Designing an antibody Fv against CheD

The surface this binder covers is a β-strand, the end of a neighbouring helix and the loops beside them. It belongs to the probable chemoreceptor glutamine deamidase CheD from a Dehalococcoidia bacterium. Every complex we will discuss is a model, and every binding outcome is a prediction rather than a measurement.

Here is the target: MAATATERALGLGEWAVTGDRDAVLTCLGLGSCVALVLHDPSTSVGGMAHMVLPDSGAGRATDSSPAKFVDLAVPLLVEAMARAGANRSKVQARLVGGASMLEMPGRPNTMQIGERNAIAARAAIAAQKLPIVEEHLGGTKGRTVRLEVGTGRVDVSTAGQRE

And here is the starting Fv: VH: EVQLVESGGGLVQPKGSLKLSCAASGFTLSQYGMNWVRQAPGKGLEWVARIDGKYDDYATYYADSVKDRFTISRDDSQSMLYLQMNNLKTEDTAMYYCVREQDIYISSGEIRILDYWGQGTLVTVSA VL: DIQMTQSTSSLSASLGDRVTISCRASQDIDKNLNWYQQKPDGTVKVLIYYASDLHSGVPSRFSGSGSGTDYSLTISNLEQEDIATYFCQQTYSDPWTFGGGTKLEIK

Backbone model:
């Protein structure tokens, strides 16, 4: 029986960064949330954050989980990548999530939080001057994302199907 | 393959000095914290000292029992870790292990793992 | 300093048995608890980190659990190669400290 490495599942507002080549990071069941995936293939440093809301202004002063907010989580994860030894010029970003879940009765044309999260994430990554090399954003289905830190492989699956 | 090979142990009199070396291979040393852990004959494990990697500014930390007598250092270009031991005492008699620290940074703090250990080098302090 | 107590210093079990080794911290260490195996020849390997996470390459018959001050290592289906001394270690605060060890023998 072969032993398997432990997967680290990241809940709402959680994040992790490591150079452990055997580590696997995952966000399960992303609906309107957006996972940020960062990887430096030259050092095999990888990170992931489970982001929930686009802007910290709504809860910044009272929230102990700043990585819930896209505008705070993105620079935080980038700095943690550098602390772990990543070469900033080689870091690549991937974004997963941002689905439109249920449409609220009587308000069908209000921009959904998933779309707002996706827009905010793209803007925050651009402000960090990092390339987004892959996106799995929007739609109406929940997603799960897995990063294999050692290889940089990112697997995205949806309800009943892998992308 | 990660390998850590200690050397420099031996017999020394009290108040004497020794310098231990650890040759590291199979990984980029600068990305990792490094540790010394010791085990007195027939006893348990005792953490001695650690030195952070390049990206935590090579910060050093010592057990109280060795502070001001032992100095941990590293040479990342040569993939070497060192422990300079001065003013040795009989209670310093132990097998000394070179140990790599794998860190995982998470939202609630840091997970620190002593993930690879050398075979050890024996230090005997005897009058 | 945080004291780590392994109340059982040695235990004996049969091949195929399930054993549990306990470790208690003198204060809450928030799952910053690792388990190490030291073979009779002195070789040391990490088995479990962060209380329950299995290190790569470690057989799945090893598992860890616990939170707060109380932690345990469980070995199911004991094999001959499991003859060793098992140490817990906290990394919550300096100085890092180990339990006294639990020596496992197979009868």
């Amino acid at each position: 029986m072969a032993a398997t490495a432990t997967e680290r599942a990241l809940g709402l507002g959680e994040w992790a960064v490591t150079g452990d080549r055997d580590a696997v990071l995952t966000c399960l069941g992303l609906g309107s949330c957006v996972a940020l995936v960062l990887h430096d293939p030259s050092t095999s440093v990888g990170g992931m954050a489970h982001m929930v809301l686009p802007d910290s202004g709504a809860g910044r002063a009272t929230d102990s989980s700043p990585a819930k907010f896209v505008d705070l989580a993105v620079p935080l994860l980038v700095e943690a990548m550098a602390r772990a030894g990543a070469n900033r010029s080689k870091v690549q970003a991937r974004l997963v999530g941002g689905a439109s879940m249920l449409e609220m009765p009587g308000r069908p044309n209000t921009m959904q939080i998933g779309e707002r999260n996706a827009i905010a994430a793209r803007a925050a990554i651009a402000a960090q001057k990092l390339p987004i090399v892959e996106e799995h954003l929007g739609g109406t289905k929940g997603r799960t994302v897995r990063l294999e830190v050692g290889t940089g492989r990112v697997d995205v699956s949806t309800a009943g199907q892998r992308e | 393959e990660v390998q850590l090979v200690e050397s420099g142990g031996g017999l020394v009199q009290p108040k004497g000095s020794l310098k231990l070396s650890c040759a590291a291979s199979g990984f980029t040393l600068s990305q990792y914290g490094m540790n010394w852990v010791r085990q007195a004959p027939g006893k348990g494990l005792e953490w001695v000292a650690r030195i952070d990697g390049k990206y935590d500014d090579y910060a050093t930390y010592y057990a109280d029992s060795v502070k001001d007598r032992f100095t941990i250092s590293r040479d990342d270009s040569q993939s070497m870790l060192y422990l300079q031991m001065n003013n040795l005492k009989t209670e310093d008699t132990a097998m000394y292990y070179c140990v790599r620290e794998q860190d995982i940074y998470i939202s609630s703090g840091e997970i620190r793992i002593l993930d690879y250990w050398g075979q050890g080098t024996l230090v005997t302090v005897s009058a | 300093d945080i004291q780590m107590t392994q109340s059982t210093s040695s235990l004996s079990a049969s091949l195929g048995d399930r054993v549990t080794i306990s470790c208690r911290a003198s204060q809450d260490i928030d799952k910053n608890l690792n388990w190490y195996q030291q073979k009779p020849d002195g070789t040391v390997k990490v088995l479990i980190y962060y209380a329950s996470d299995l290190h790569s390459g470690v057989p799945s018959r090893f598992s860890g659990s616990g939170s707060g001050t109380d932690y345990s290592l469980t070995i199911s289906n004991l094999e001959q190669e499991d003859i060793a001394t098992y140490f817990c270690q906290q990394t919550y605060s300096d100085p890092w400290t180990f339990g006294g060890g639990t020596k496992l023998e197979i009868k």

HC and LC mark the binder's heavy and light chains, and residues without either label belong to the target. Numbering runs sequentially along each chain and follows no antibody scheme.

At the start, CDR-H3 lies along the strand from Trp15 to Thr18. CDR-H2 meets the helix at Arg83, while CDR-L2 reaches the loop residues Thr6, Arg8 and Asp22. Each candidate is built on, and compared with, the best design so far, which I call the template.

1. We begin with HC G53K/D103V, and computed binding goes up. In CDR-H2, HC Lys53 rests against Ala84, where glycine had no lasting contact. Nearby, HC Tyr55 leaves Gly85 for Ala82 and gains a hydrogen bond to Glu79, while HC Asp56 stops packing against Arg83. HC Val103 keeps the backbone hydrogen bond that aspartate made to Thr18. A better fit at the helix may be responsible, but we cannot separate the two substitutions. Both enter the template.

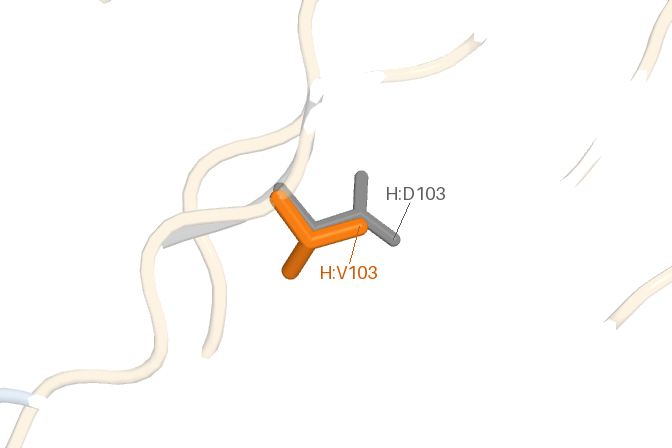
HC D103V, with the old side chain in gray and the new in orange; target residues, blue in these close-ups, are too distant to appear here. Throughout, dashed lines are the polar contacts of just the one model drawn; the text follows the consensus of the predictions, so the two can differ.

2. With HC T28I, computed binding stays about level. Neither threonine nor isoleucine at this CDR-H1 position holds a contact with CheD, so the added hydrophobic surface presumably has nothing to bury itself against. We keep the template.

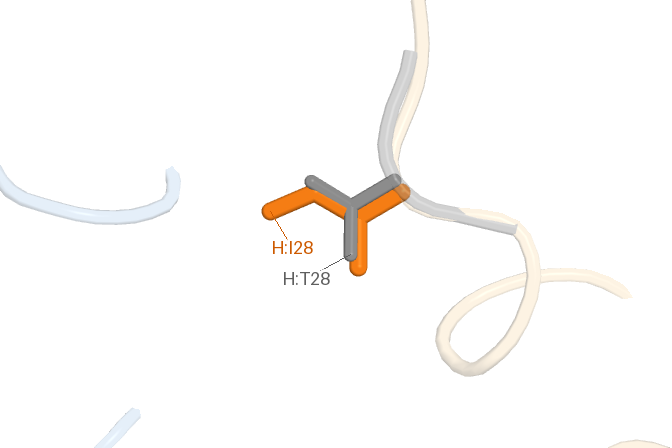
HC T28I, with no target residue near enough to draw.

3. Next comes HC K53Y with LC Y49R, and computed binding hardly moves. HC Tyr53 trades the packing against Ala84 for a hydrogen bond to the Arg83 backbone. In the framework, LC Tyr49 only grazed Arg8, whereas arginine forms a salt bridge with Asp20. HC Ile106 also picks up Arg8. However, HC Asp56 loses its salt bridge to Arg83, and packing is lost between HC Tyr105 and Val17 and between LC Asp53 and Thr6. Gains and losses may cancel, and neither substitution is kept.

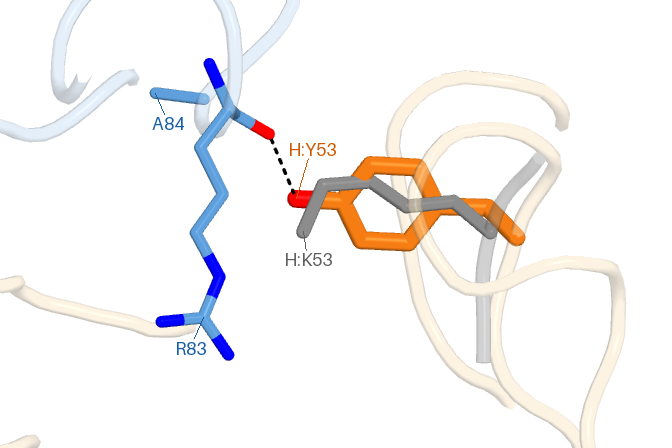
HC K53Y beside the target's Arg83 and Ala84.

4. HC Y105W/I106M leaves computed binding essentially unchanged. Here in CDR-H3, tryptophan preserves the tyrosine's packing against Trp15, Arg83 and Ala84 and its backbone pairing with Val17, though it no longer packs against that valine. Methionine retains the isoleucine's contact with Ala16 and extends to Arg8. The site seems to accommodate this pair without rewarding it, so the template stands.

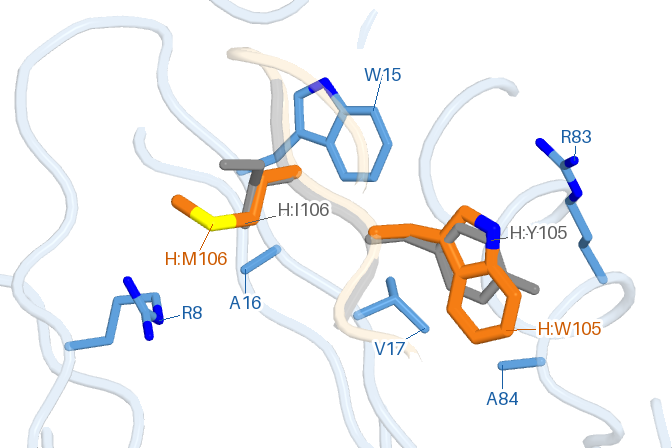
HC Y105W/I106M among the target's Arg8, Trp15, Ala16, Val17, Arg83 and Ala84.

5. Computed binding also holds steady for HC Q102Y. The glutamine in CDR-H3 lay against Asp20. Tyrosine covers Gly19 as well, and hydrogen-bonds to Thr18 and to the backbone of Gly19 and Asp20. Meanwhile, the bond from HC Val103 to Thr18 disappears, as does the packing of HC Tyr105 against Val17. New hydrogen bonds may buy little when they displace existing interactions. Glutamine stays.

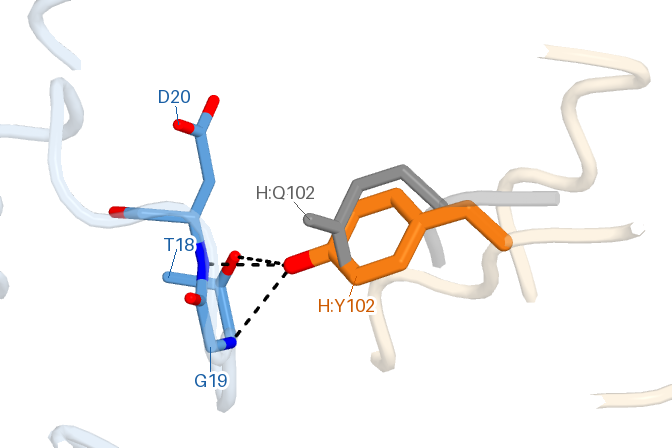
HC Q102Y with the target's Thr18, Gly19 and Asp20.

6. The candidate HC Y32R/D56E makes no real difference to computed binding. In CDR-H1, arginine merely brushes Gly19, just as tyrosine did. In CDR-H2, glutamate reproduces the aspartate's salt bridge to Arg83, suggesting that this flexible partner can meet an acid of either length. We carry neither forward.

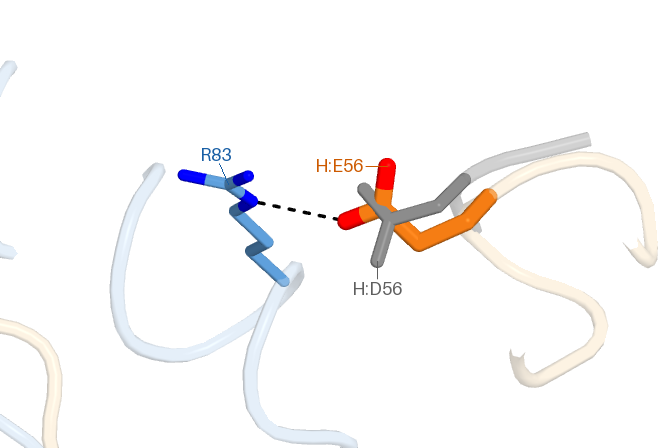
HC D56E next to the target's Arg83.

7. When HC S107L is paired with LC L54N, computed binding goes down. HC Ser107 paired its backbone with that of Trp15 and also hydrogen-bonded to it through its side chain. Leucine still lies against Trp15, but that bonding is gone. LC Asn54 loses the leucine's backbone bond to Thr6 and only skims Ala5 and Thr6. Either loss could explain the decline, and the template is unchanged.

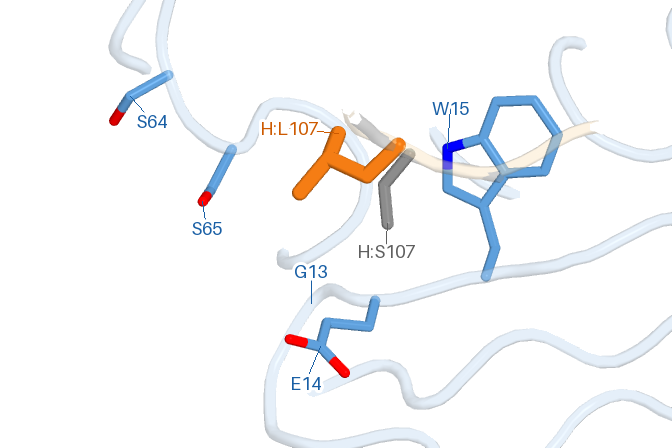
HC S107L with the target's Gly13, Glu14, Trp15, Ser64 and Ser65.

8. LC S56D, on its own, sends computed binding down. This CDR-L2 serine made a hydrogen bond to Asp22. Aspartate remains pressed against the same residue, but replaces that bond with neighbouring negative charges. Repulsion and the missing bond are the likely costs, and we retain serine.

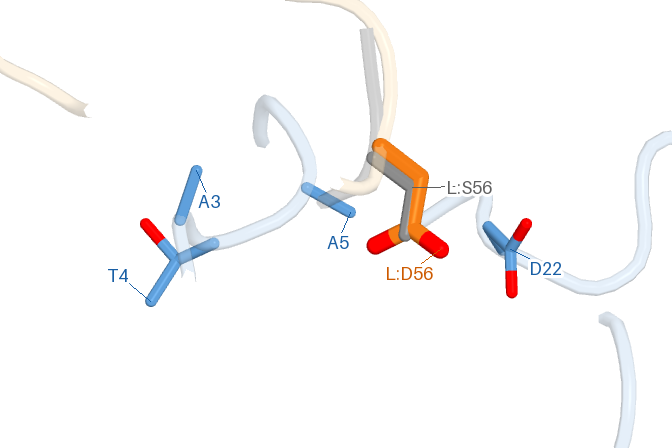
LC S56D near the target's Ala3, Thr4, Ala5 and Asp22.

9. For HC I106F/R112K, computed binding falls. Phenylalanine keeps the isoleucine's contact with Ala16 and adds Arg8. HC Arg112 sat close to the like charge of Arg83, while lysine makes no persistent target contact. Both CDR-H3 changes look harmless or even helpful, so the contacts do not explain this result. The pair is set aside.

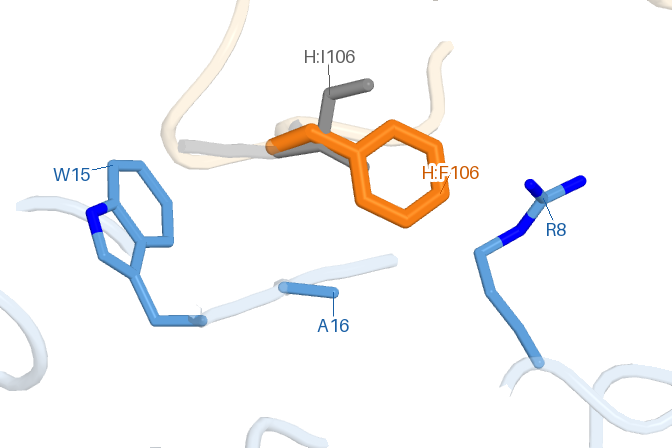
HC I106F with the target's Arg8, Trp15 and Ala16.

10. Now take HC S107L/I111W: computed binding goes down sharply. In the template, HC Ser107 is hydrogen-bonded to Trp15, and HC Ile111 only just reaches Arg8. The candidate cannot be placed reliably on CheD, so we have no new contacts to read. Both candidates with HC Leu107 fare poorly, which casts suspicion on it, although neither tests it alone. We stay with the template.

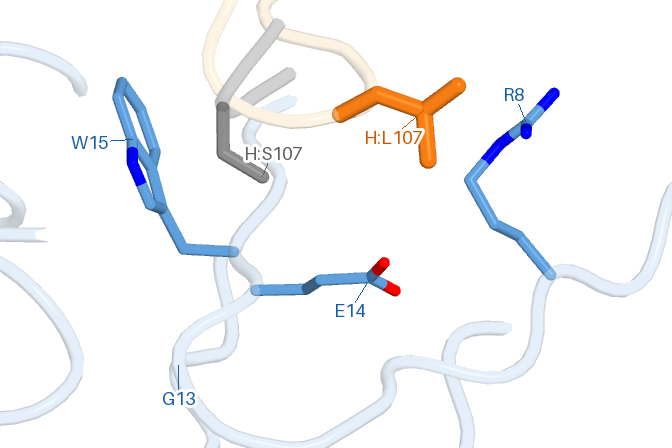
HC S107L with the target's Arg8, Gly13, Glu14 and Trp15.

11. After HC E110D, computed binding is much as before. This CDR-H3 acid becomes one carbon shorter and still forms its salt bridge with Arg83. Its exact reach appears to matter little, and the substitution is not adopted.

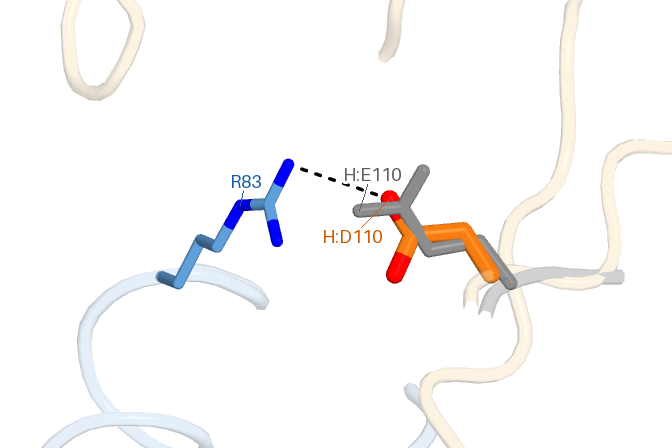
HC E110D beside the target's Arg83.

12. Computed binding drops with HC Y105F. Removing the hydroxyl preserves the packing against Trp15, Arg83 and Ala84 and the backbone pairing with Val17. Packing against Val17 is lost, but the tryptophan candidate loses it too without a net penalty. A polar group on the ring may help, although the contacts reveal no partner for it. Tyrosine remains.

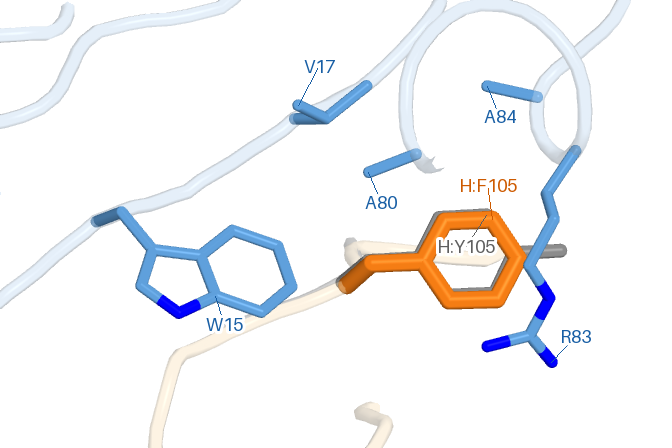
HC Y105F among the target's Trp15, Val17, Ala80, Arg83 and Ala84.

13. With LC H55R, computed binding rises. The histidine in CDR-L2 had no stable contact, whereas the longer, positively charged arginine forms a salt bridge with Asp20. Next door, LC Ser56 gives up its hydrogen bond to Asp22. Matching the charge of this acidic loop apparently outweighs that loss, and this candidate becomes the template.

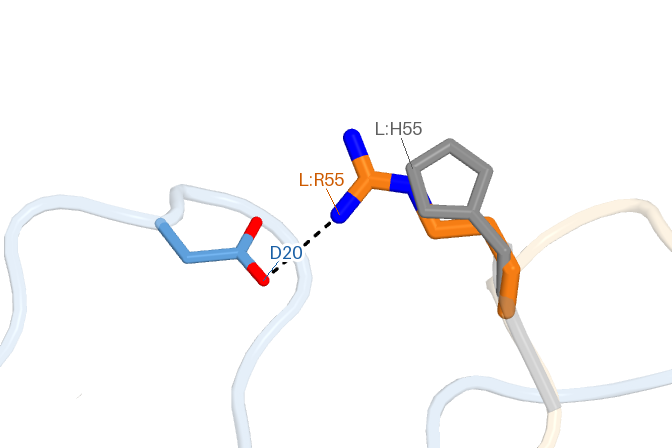
LC H55R with the target's Asp20.

14. Combining HC Y105L with LC Y50K takes computed binding far down. Leucine keeps the backbone pairing with Val17 and touches Trp15, Ala80 and Arg83, but lacks the tyrosine's packing against Val17 and Ala84. In CDR-L2, lysine loses the faint contact that LC Tyr50 had with Arg8. Elsewhere, HC Ile106 gains Arg8, and the salt bridge from HC Asp56 to Arg83 breaks. Leucine may fit poorly between strand and helix, though the lysine could share the blame. Neither is kept.

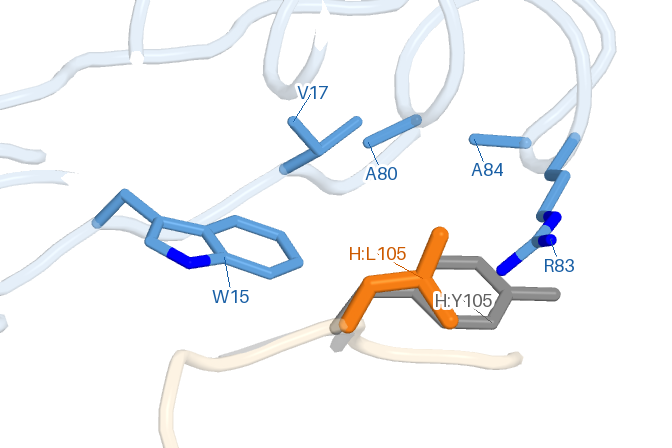
HC Y105L with the target's Trp15, Val17, Ala80, Arg83 and Ala84.

15. HC Y105M with LC L54I leaves computed binding roughly where it is. Flexible methionine keeps the tyrosine's packing partners and backbone pairing, and adds Ala80. LC Ile54 retains the leucine's bond to Thr6, adds backbone pairing there and settles against Ala3 and Ala5, while LC Val58 pairs with the Ala3 backbone. These additions might mask a cost of losing tyrosine, or both substitutions might be neutral. The template stands.

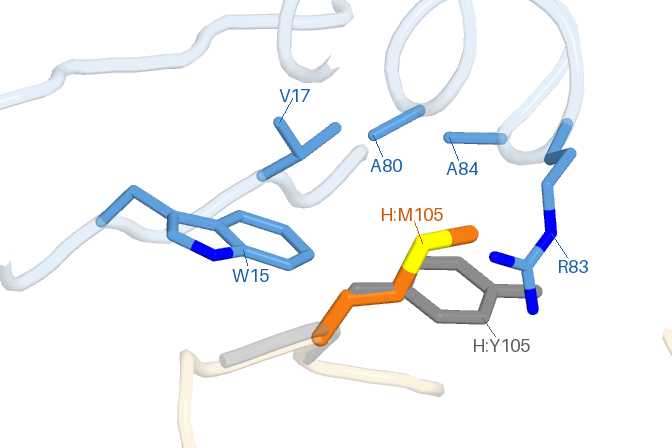
HC Y105M amid the target's Trp15, Val17, Ala80, Arg83 and Ala84.

16. With HC E110T/I113W, computed binding goes up. Threonine gives up the glutamate's salt bridge to Arg83 and finds no steady replacement. Further along CDR-H3, tryptophan lies against Asp20, where isoleucine made no lasting contact, and LC Arg55 loses its salt bridge to that aspartate. The broad ring's packing may more than repay the lost charge pairs, but neither substitution is tested alone. Both are carried forward.

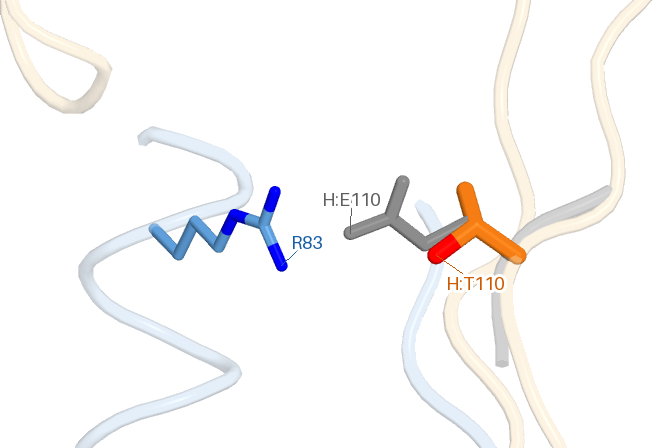
HC E110T near the target's Arg83.

That candidate is our overall best. It carries HC G53K/D103V/E110T/I113W and LC H55R, its computed binding is far above that of the start, and its interface is modelled with confidence.

Here is its sequence: VH: EVQLVESGGGLVQPKGSLKLSCAASGFTLSQYGMNWVRQAPGKGLEWVARIDKKYDDYATYYADSVKDRFTISRDDSQSMLYLQMNNLKTEDTAMYYCVREQVIYISSGTIRWLDYWGQGTLVTVSA VL: DIQMTQSTSSLSASLGDRVTISCRASQDIDKNLNWYQQKPDGTVKVLIYYASDLRSGVPSRFSGSGSGTDYSLTISNLEQEDIATYFCQQTYSDPWTFGGGTKLEIK

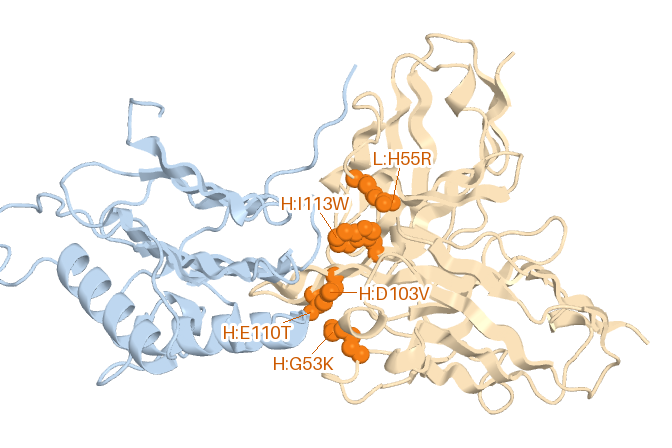
The whole final complex, with CheD in pale blue, the binder in pale orange and the side chains that differ from the start as orange spheres.

So what does CheD want from a binder? Along the strand, the predictions favor a CDR-H3 held by backbone hydrogen bonds: HC Val103 to Thr18, HC Tyr105 to Val17 and HC Ser107 to Trp15, with HC Ile104 and HC Ile106 providing hydrophobic packing. Small, polar serine is the supported choice at HC 107. At HC 105, which spans strand and helix, the choice is tyrosine, with tryptophan and methionine tolerated in the pairs tried.

At the helix, the favored design has HC Lys53 bonded to the Arg83 backbone, HC Tyr55 bonded to Glu79 and an acid at HC 56 facing Arg83. The acid at HC 110 appears dispensable, at least alongside HC Trp113. Near Asp20, the predictions favor that large ring and arginine at LC 55, although the arginine's salt bridge does not survive in the final model. LC Asp53 pairs with Arg8, the LC Leu54 backbone holds Thr6, and neutral LC Ser56 sits against Asp22.

The predictions argue most directly against an acid at LC 56 and phenylalanine at HC 105. They also discourage leucine at HC 105 or HC 107 and the combination HC I106F/R112K, though that evidence comes only from paired substitutions.